Scientist: The binder covers a loop rich in cysteines, a short strand and the face of a helix on an Arf-GAP domain-containing protein from Fungi incertae sedis. It is an antibody Fv, numbered sequentially along each chain.

The target sequence is MSERQSKSVQDRHERMLNEIVKQPGNEHCADCGSKNPRWASYSLGVFLCIRCAGIHRKMGTHISKVKSITMDQWTSEQIEVSSAK

The starting design is VH: EVQLQESGPSLVKPSQTLSLTCSVTGDTEFVGRISWIRKFPGNKLEYMGYIVIDGVEYYHPSLKSRISITRDTSKNQYYLQLNSVTTEDTATYYCASGGLAVWGAGTTVTVSS VL: DIVLTQSPATLSVTPGDSVSLSCRASQSVRMLLHWYQQKSHESPRLLIKYALARLSGIPSRFSGSGSGTDFTLSINSVETEDFGMYFCQQRNSYPYTFGGGTKLEIK

A model of the two together, with the target as the first chain:
């Protein structure tokens, strides 16, 4: 069960993700190279376009766990995995 | 489906510039990045670099001083230039889609006097 | 640069044998490790991405395992069409690097 995050924590995590996405290599989908990915695999630590995120969902959660950068809540651990490059 | 095809000279003299073209056909709207990879005699593969459709480039550090990857999006063509070649640049050159799931057929380039 | 060491360099087997091909990274690449097959006179073919994910159209006798620094490509009951070169590749850190390859050949 995930815990609810306060709005200030959610705002801080969103700002951290937006900064990570701007780093070189993260501004394009890791799989296809599409510009401005809005999804990520928080288990693999890569950023993805919506189409490649859908492909990752079909691979299974034991391989890749995906969520939206802006529409889902992120834990500090998940943000840390996504920043490791 | 996306199809890739390399073209260019098969023989280049030392000190010249190697110039290759990757022509992309099919569902080209899904191509966001093109990579260049080469395979040396002896089965060694080297990832040379890429260009994203918006113009962002990356080059292998060992090649950075003499490599250029460019594109012409109106023609769906991507170009590799490698300056000042030596016999050690003899290889089969491939272009591949961003995820390396689709590769061209490859073109073998020999650098020799 | 991250060095990927593949072993053995050559693996001679009879069709029907099961084999394991090793790829070891000089430092952790997490799960960002991919496997390719290249047969004579063909382009490389992506088999497994992210250490575990078999691409569509790849026979189920191919499977990947491992994480971090130690990875394995397994072929259960080798078929005659499987002979050729196998390469691992990491995309954890630039420059992206390939292993030296394992040649799977008929005994």
């Amino acid at each position: 069960m995930s815990e609810r995050q306060s709005k200030s924590v959610q705002d801080r995590h969103e700002r951290m993700l937006n900064e990570i996405v701007k780093q070189p290599g993260n501004e394009h989908c890791a799989d296809c190279g599409s510009k401005n990915p809005r999804w990520a695999s928080y288990s693999l630590g890569v950023f993805l376009c919506i189409r490649c995120a859908g492909i990752h969902r079909k691979m299974g959660t034991h391989i890749s766990k995906v969520k939206s950068i802006t529409m889902d809540q992120w834990t500090s651990e998940q943000i840390e995995v996504s920043s490791a490059k | 489906e996306v199809q890739l095809q390399e073209s260019g000279p098969s023989l280049v003299k030392p000190s010249q510039t190697l110039s290759l073209t990757c022509s992309v056909t099919g569902d080209t709207e899904f191509v966001g990045r093109i990579s260049w990879i080469r395979k040396f005699p002896g089965n060694k593969l080297e990832y040379m670099g890429y260009i994203v459709i918006d113009g962002v480039e990356y080059y292998h550090p060992s090649l950075k001083s003499r490599i250029s990857i460019t594109r012409d999006t109106s023609k769906n063509q991507y170009y590799l230039q490698l300056n000042s070649v030596t016999t050690e640049d003899t290889a089969t050159y491939y272009c591949a889609s961003g995820g390396l799931a689709v590769w061209g057929a490859g073109t073998t380039v020999t650098v020799s006097s | 640069d991250i060095v990927l060491t593949q072993s053995p360099a050559t693996l001679s087997v009879t069709p029907g044998d099961s084999v394991s091909l090793s790829c070891r990274a000089s430092q952790s690449v997490r799960m960002l490790l991919h496997w390719y097959q290249q047969k004579s006179h063909e382009s490389p073919r992506l088999l497994i991405k992210y250490a575990l994910a078999r691409l569509s159209g790849i026979p189920s006798r191919f499977s990947g395992s491992g994480s971090g620094t130690d990875f394995t490509l397994s072929i259960n009951s080798v078929e005659t069409e499987d002979f050729g070169m196998y390469f691992c590749q990491q995309r954890n850190s630039y420059p992206y690097t390939f292993g030296g390859g394992t040649k799977l050949e008929i005994k």

Colleague: All structures and outcomes here are computed, not measured, with each effect coming from a comparison of predicted interfaces. Each variant builds on the baseline, the best design so far.

Scientist: What comes of heavy-chain F to Y at position 30 and V to H at 52, with light-chain Y to R at 50?

Colleague: That variant is far inferior by the score, with no reliable pose. In the baseline, F30 lies against target R51, V52 against target H28, and Y50 hydrogen-bonds to target D31 while touching L44 and H56. Any of the edits could be responsible.

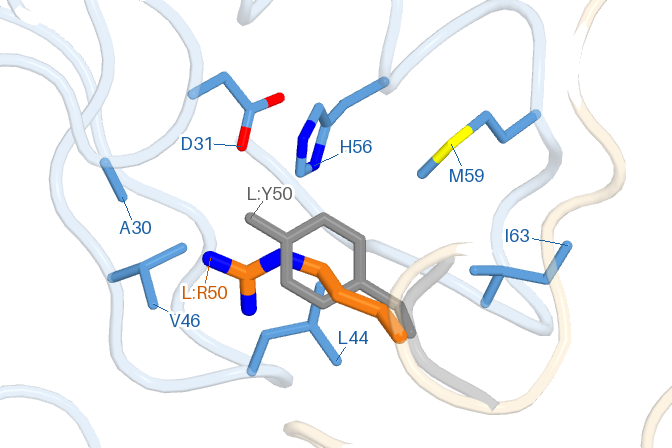
Light-chain Y to R at 50, overlaid on the baseline pose near target D31, L44 and H56, with the old side chain gray, the new orange and target residues blue. Each close-up shows one of several predicted models, with close polar atoms joined by dashes; the text counts only contacts that most of the models share.

Scientist: And heavy-chain D to G at 54, with light-chain K to H at 49 and L to V at 52?

Colleague: They are expected to reduce affinity greatly, and the placement becomes uncertain. Glycine cannot make D54's side-chain hydrogen bond to target H28, and the shorter, mostly neutral histidine probably cannot replace K49's salt bridge to target D31. Valine also has less reach toward target I63.

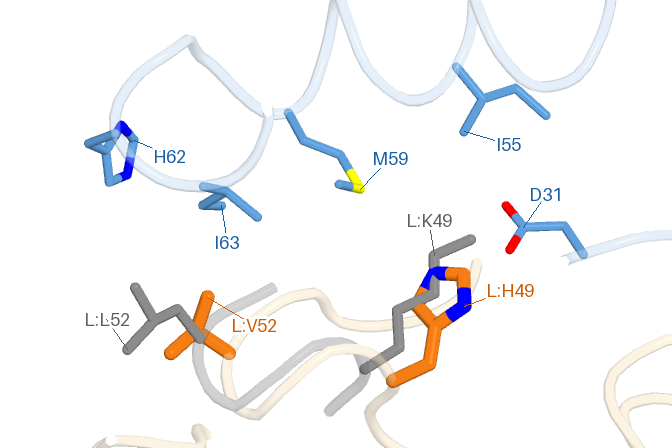
Light-chain K to H at 49 and L to V at 52, near target D31 and I63.

Scientist: What about heavy-chain F to S at 30 alone?

Colleague: The score is essentially unchanged. Serine only grazes target R51, where the ring rested, so that packing seems dispensable. The baseline keeps F30.

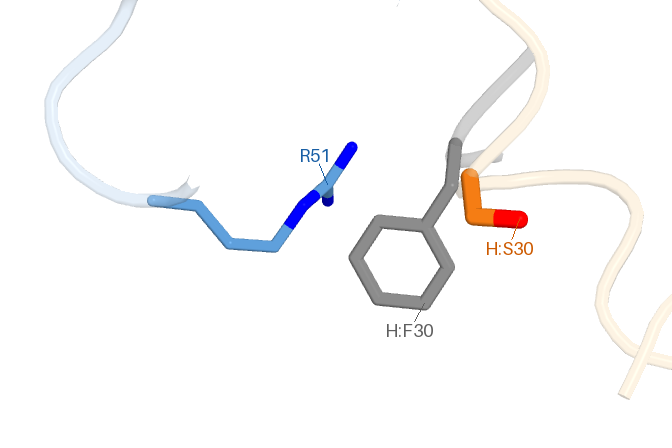
Heavy-chain F to S at 30, beside target R51.

Scientist: Suppose we take heavy-chain F to L at 30 and R to E at 33, with light-chain L to Y at 32.

Colleague: By the score, that is far inferior, and no dependable pose emerges. Heavy-chain R33 hydrogen-bonds to the backbone of target A30; glutamate cannot donate that bond and brings negative charge near target D31. Tyrosine might also crowd target V46, which L32 touches.

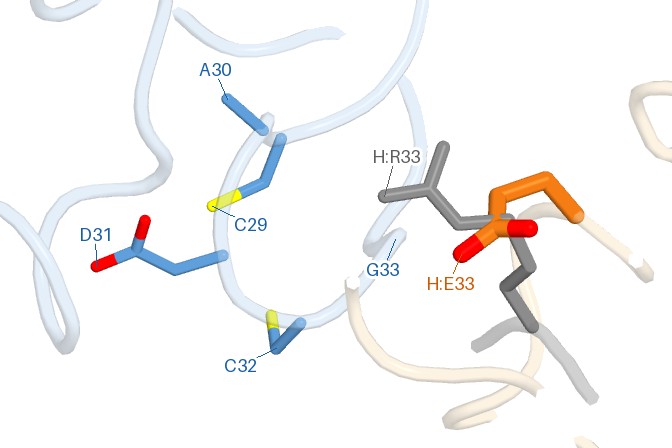
Heavy-chain R to E at 33, near target A30, D31 and G33.

Scientist: How about heavy-chain V to T at 52, with light-chain R to V at 30 and M to F at 31?

Colleague: Affinity is expected to drop, and the pose is unresolved. Valine cannot reproduce R30's hydrogen bond to the backbone of target L44, and a rigid ring may fit against L44 less easily than flexible M31. The effects cannot be separated.

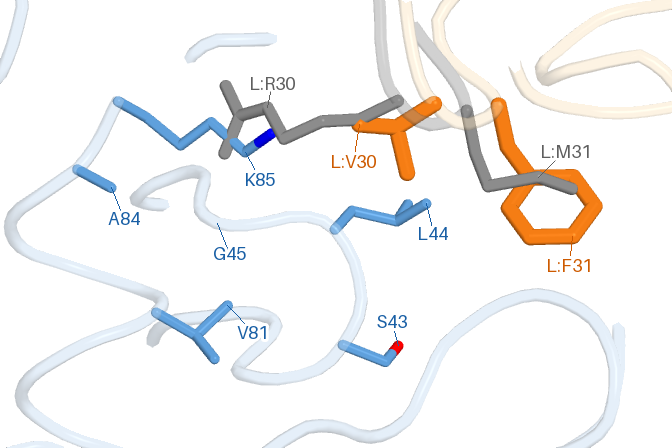
Light-chain R to V at 30 and M to F at 31, near target L44 and G45.

Scientist: What of heavy-chain G to Y at 99, with light-chain L to W at 32 and A to M at 53?

Colleague: The result is far inferior by the score, without a trustworthy pose. G99 makes a backbone hydrogen bond with target D31, L32 meets target V46, and A53 nestles against target M59 and I63. Every replacement is larger, so crowding is plausible.

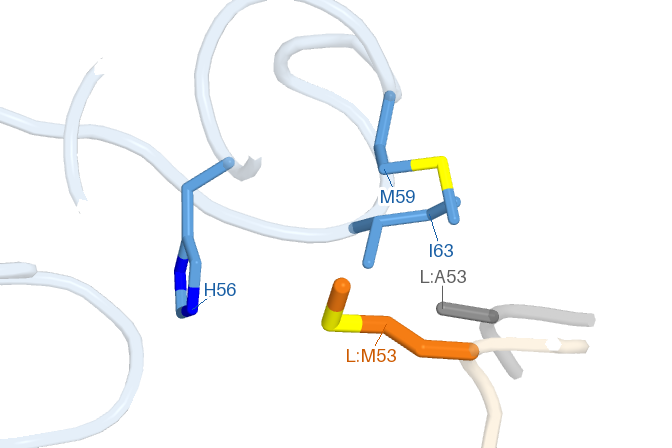
Light-chain A to M at 53, near target H56, M59 and I63.

Scientist: And light-chain Y to K at 50 by itself?

Colleague: This single edit is expected to reduce affinity sharply, leaving no settled pose. Lysine could in principle pair with target D31, but lacks the ring that lies against L44 and H56. Positive charge apparently cannot replace tyrosine's combination of shape and hydrogen bonding.

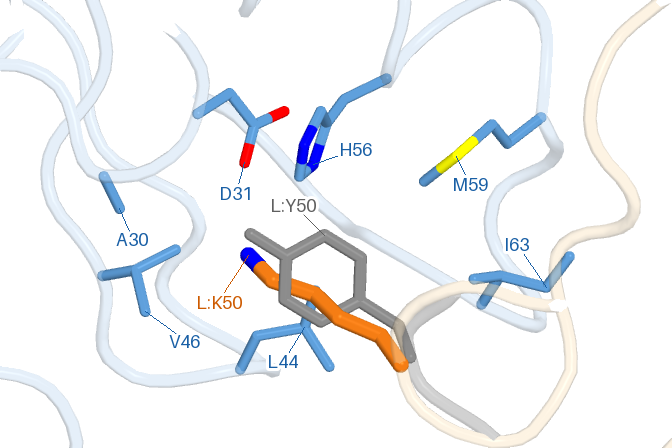
Light-chain Y to K at 50, overlaid on the baseline pose near target D31, L44 and H56.

Scientist: What happens with heavy-chain R to P at 33, plus light-chain Y to F at 50 and L to Y at 52?

Colleague: They leave the design far inferior by the score and its position in doubt. Phenylalanine keeps the ring but lacks the hydroxyl for target D31. Proline gives up R33's bond to target A30, and tyrosine adds bulk beside target I63. Each could contribute.

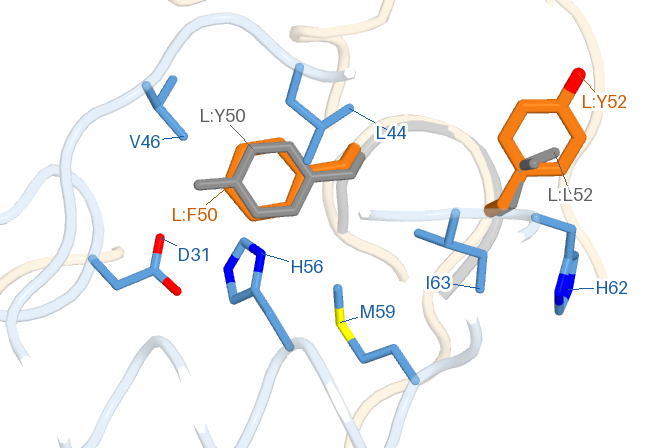
Light-chain Y to F at 50 and L to Y at 52, overlaid on the baseline pose near target D31 and I63.

Scientist: And heavy-chain G to F at 32, with light-chain L to H at 32 and Y to F at 50?

Colleague: A large reduction in affinity is expected, with no convincing pose. G32 bonds backbone to backbone with target C32, an approach a ring could obstruct. Histidine puts polarity against target V46, and the hydroxyl at 50 is again missing, though never as the only edit.

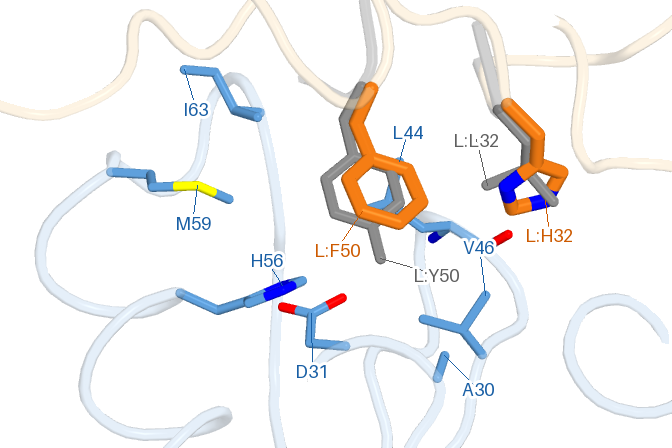
Light-chain L to H at 32 and Y to F at 50, overlaid on the baseline pose near target V46 and D31.

Scientist: What does light-chain R to S at 91 do?

Colleague: It is superior by the score and becomes the baseline. Neither residue, in the third light-chain binding loop, touches the target consistently, so direct contacts don't explain the gain. Removing a bulky, charged side chain may help neighboring loops settle.

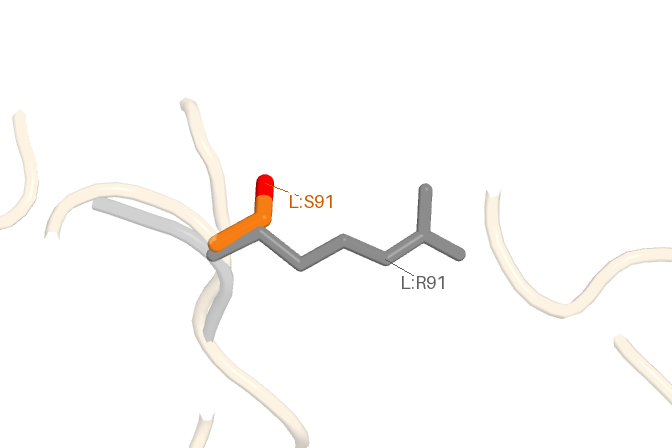
Light-chain R to S at 91, with no target residue close enough to draw.

Scientist: How do heavy-chain G to W at 32 and R to Y at 33 fare with light-chain Y to D at 50?

Colleague: They are expected to reduce affinity heavily, and no pose is credible. In this baseline, R33 bonds to the backbone of target C29, A30 and C32, a network that bulky rings could disrupt. Aspartate at 50 would also face target D31, a like charge.

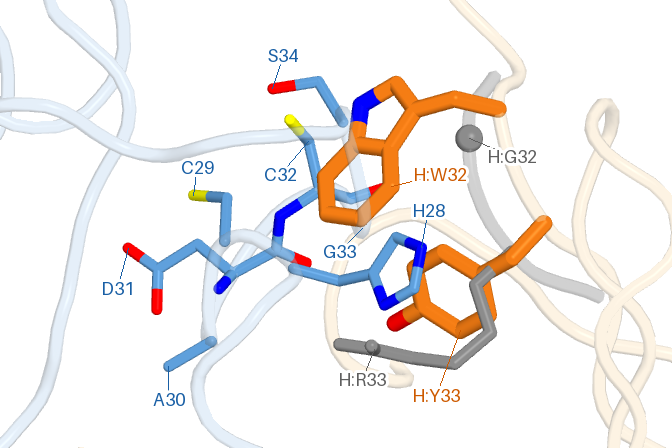
Heavy-chain G to W at 32 and R to Y at 33, overlaid on the baseline pose near target C29, A30 and C32.

Scientist: And light-chain R to S at 30?

Colleague: That is inferior by the score. The hydrogen bond to the backbone of target L44 disappears, and serine merely brushes S43, L44 and K85. Light-chain L32 gains contact with L44 and light-chain N92 bonds to K85, but these don't compensate. Arginine's reach appears to matter.

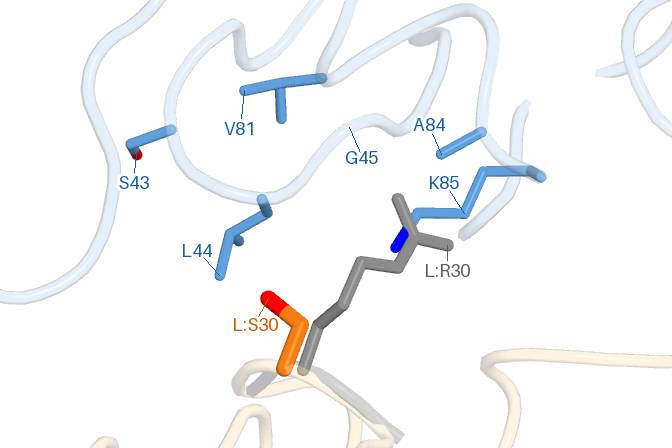
Light-chain R to S at 30, near target S43, L44 and K85.

Scientist: What about heavy-chain V to T at 52 and G to S at 99, with light-chain N to L at 92?

Colleague: Together they are expected to enhance affinity, and all enter the baseline. T52 still meets target H28, S99 keeps the backbone bond to target D31 and adds packing there, and L92 skims target K85. Heavy-chain D54 gains a salt bridge to target K35, and light-chain L32 reaches target L44. No edit can be credited alone.

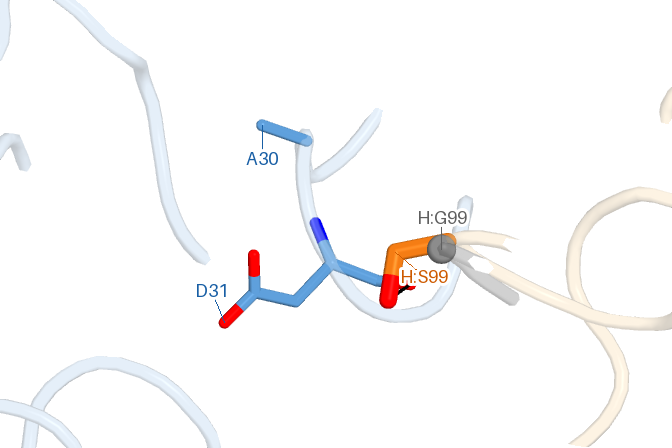
Heavy-chain G to S at 99, beside target A30 and D31.

Scientist: And light-chain L to M at 92?

Colleague: The score is about level, so L92 stays. Methionine rests more fully against target K85, and light-chain R30 gains a bond to the backbone of target V81. However, light-chain L32 loses target L44 and Y50 loses target M59, so the changes may cancel.

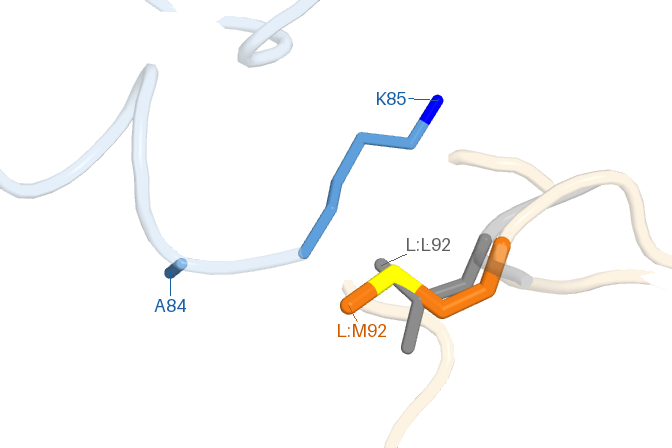
Light-chain L to M at 92, near target A84 and K85.

Scientist: What follows from heavy-chain F to A at 30 and S to R at 99, with light-chain L to P at 52?

Colleague: That variant is far inferior by the score. The alanine leaves target R51 and barely reaches C32, while proline still touches target I63. R99 lies against target A30 and D31 but loses the backbone bond. Heavy-chain G32 also loses its bond to target C32, and R33 its contacts with target C29 and G33. Perhaps the long arginine displaces the loop, though it isn't tested alone.

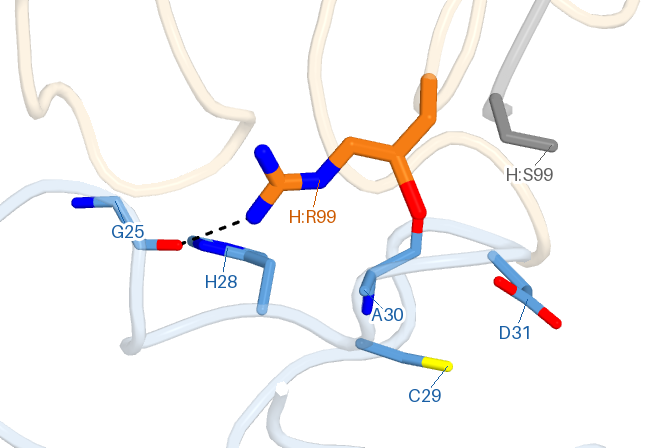
Heavy-chain S to R at 99, near target C29, A30 and D31.

Scientist: And heavy-chain R to P at 33, with light-chain L to M at 32 and Y to N at 50?

Colleague: Expected affinity is greatly reduced, and the binder has no clear placement. Proline cannot make R33's bonds to target C29 and A30, and asparagine lacks Y50's broad contact with target L44, H56 and M59. Methionine's effect beside target V46 is unclear.

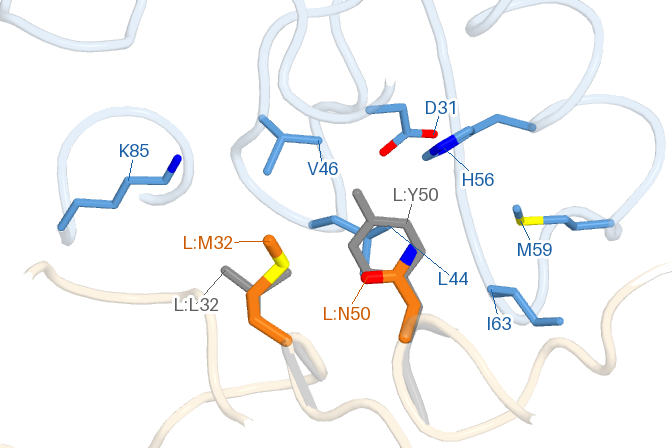
Light-chain Y to N at 50 and L to M at 32, overlaid on the baseline pose near target D31, L44 and V46.

Scientist: What about heavy-chain F to S at 30 and V to T at 56, with light-chain Y to W at 96?

Colleague: The combination is superior by the score and is carried forward. S30 only grazes target C32 and R51, but heavy-chain D27 now forms a salt bridge with R51. T56 stays against target H28, and position 96 still has no lasting target contact. Light-chain R30 adds a bond to the backbone of target G45, while L32 loses target L44 and Y50 loses target M59. Serine may make room for D27, but alone it was neutral earlier, so the credit is unassigned.

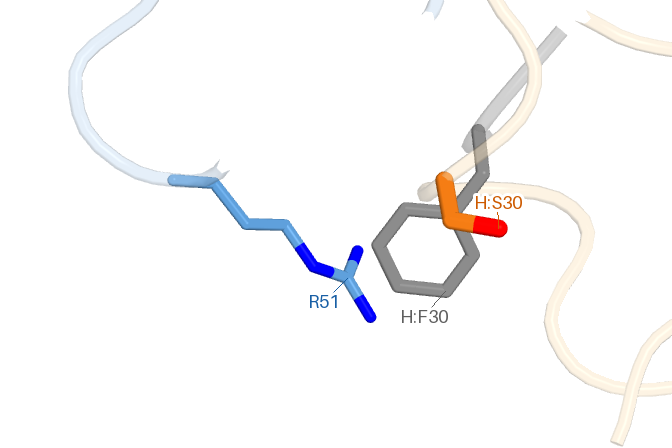
Heavy-chain F to S at 30, next to target R51.

Scientist: Which design is best overall?

Colleague: That last variant, far superior to the start by the score, with a confidently predicted interface. It carries heavy-chain S30, T52, T56 and S99, and light-chain S91, L92 and W96.

Its sequence is VH: EVQLQESGPSLVKPSQTLSLTCSVTGDTESVGRISWIRKFPGNKLEYMGYITIDGTEYYHPSLKSRISITRDTSKNQYYLQLNSVTTEDTATYYCASGSLAVWGAGTTVTVSS VL: DIVLTQSPATLSVTPGDSVSLSCRASQSVRMLLHWYQQKSHESPRLLIKYALARLSGIPSRFSGSGSGTDFTLSINSVETEDFGMYFCQQSLSYPWTFGGGTKLEIK

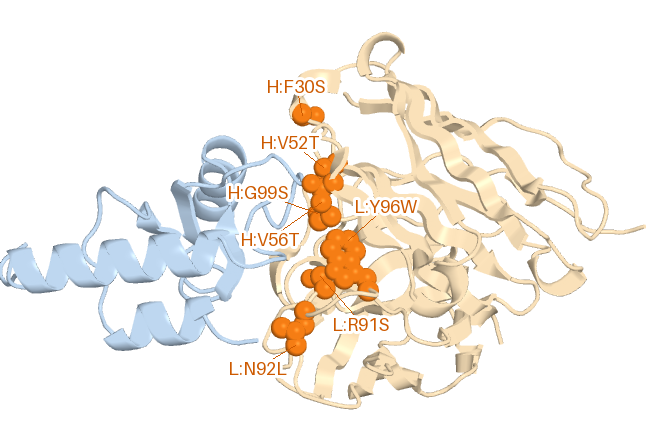
The final complex, with the target pale blue, the binder pale orange and side chains that differ from the start as orange spheres.

Scientist: So what does this target want from a binder?

Colleague: The predictions favor a close fit to the target loop from H28 to K35. Heavy-chain G32, R33 and a small residue at 99 bond to its backbone, while heavy-chain S99 and light-chain K49 and Y50 surround D31. Heavy-chain threonines at 52 and 56 suit target H28, and acidic D54 and D27 pair with target K35 and R51.

On the light chain, single edits support tyrosine at 50, a long hydrogen-bond donor at 30, and serine over arginine at 91. Nonpolar M31, L32, L52 and A53 cover target L44, V46, M59 and I63.

The predictions argue against replacing light-chain Y50 or R30. Less certainly, since those edits come in groups, they disfavor losing heavy-chain R33 or adding bulk at heavy-chain 32 and 99 or light-chain 32.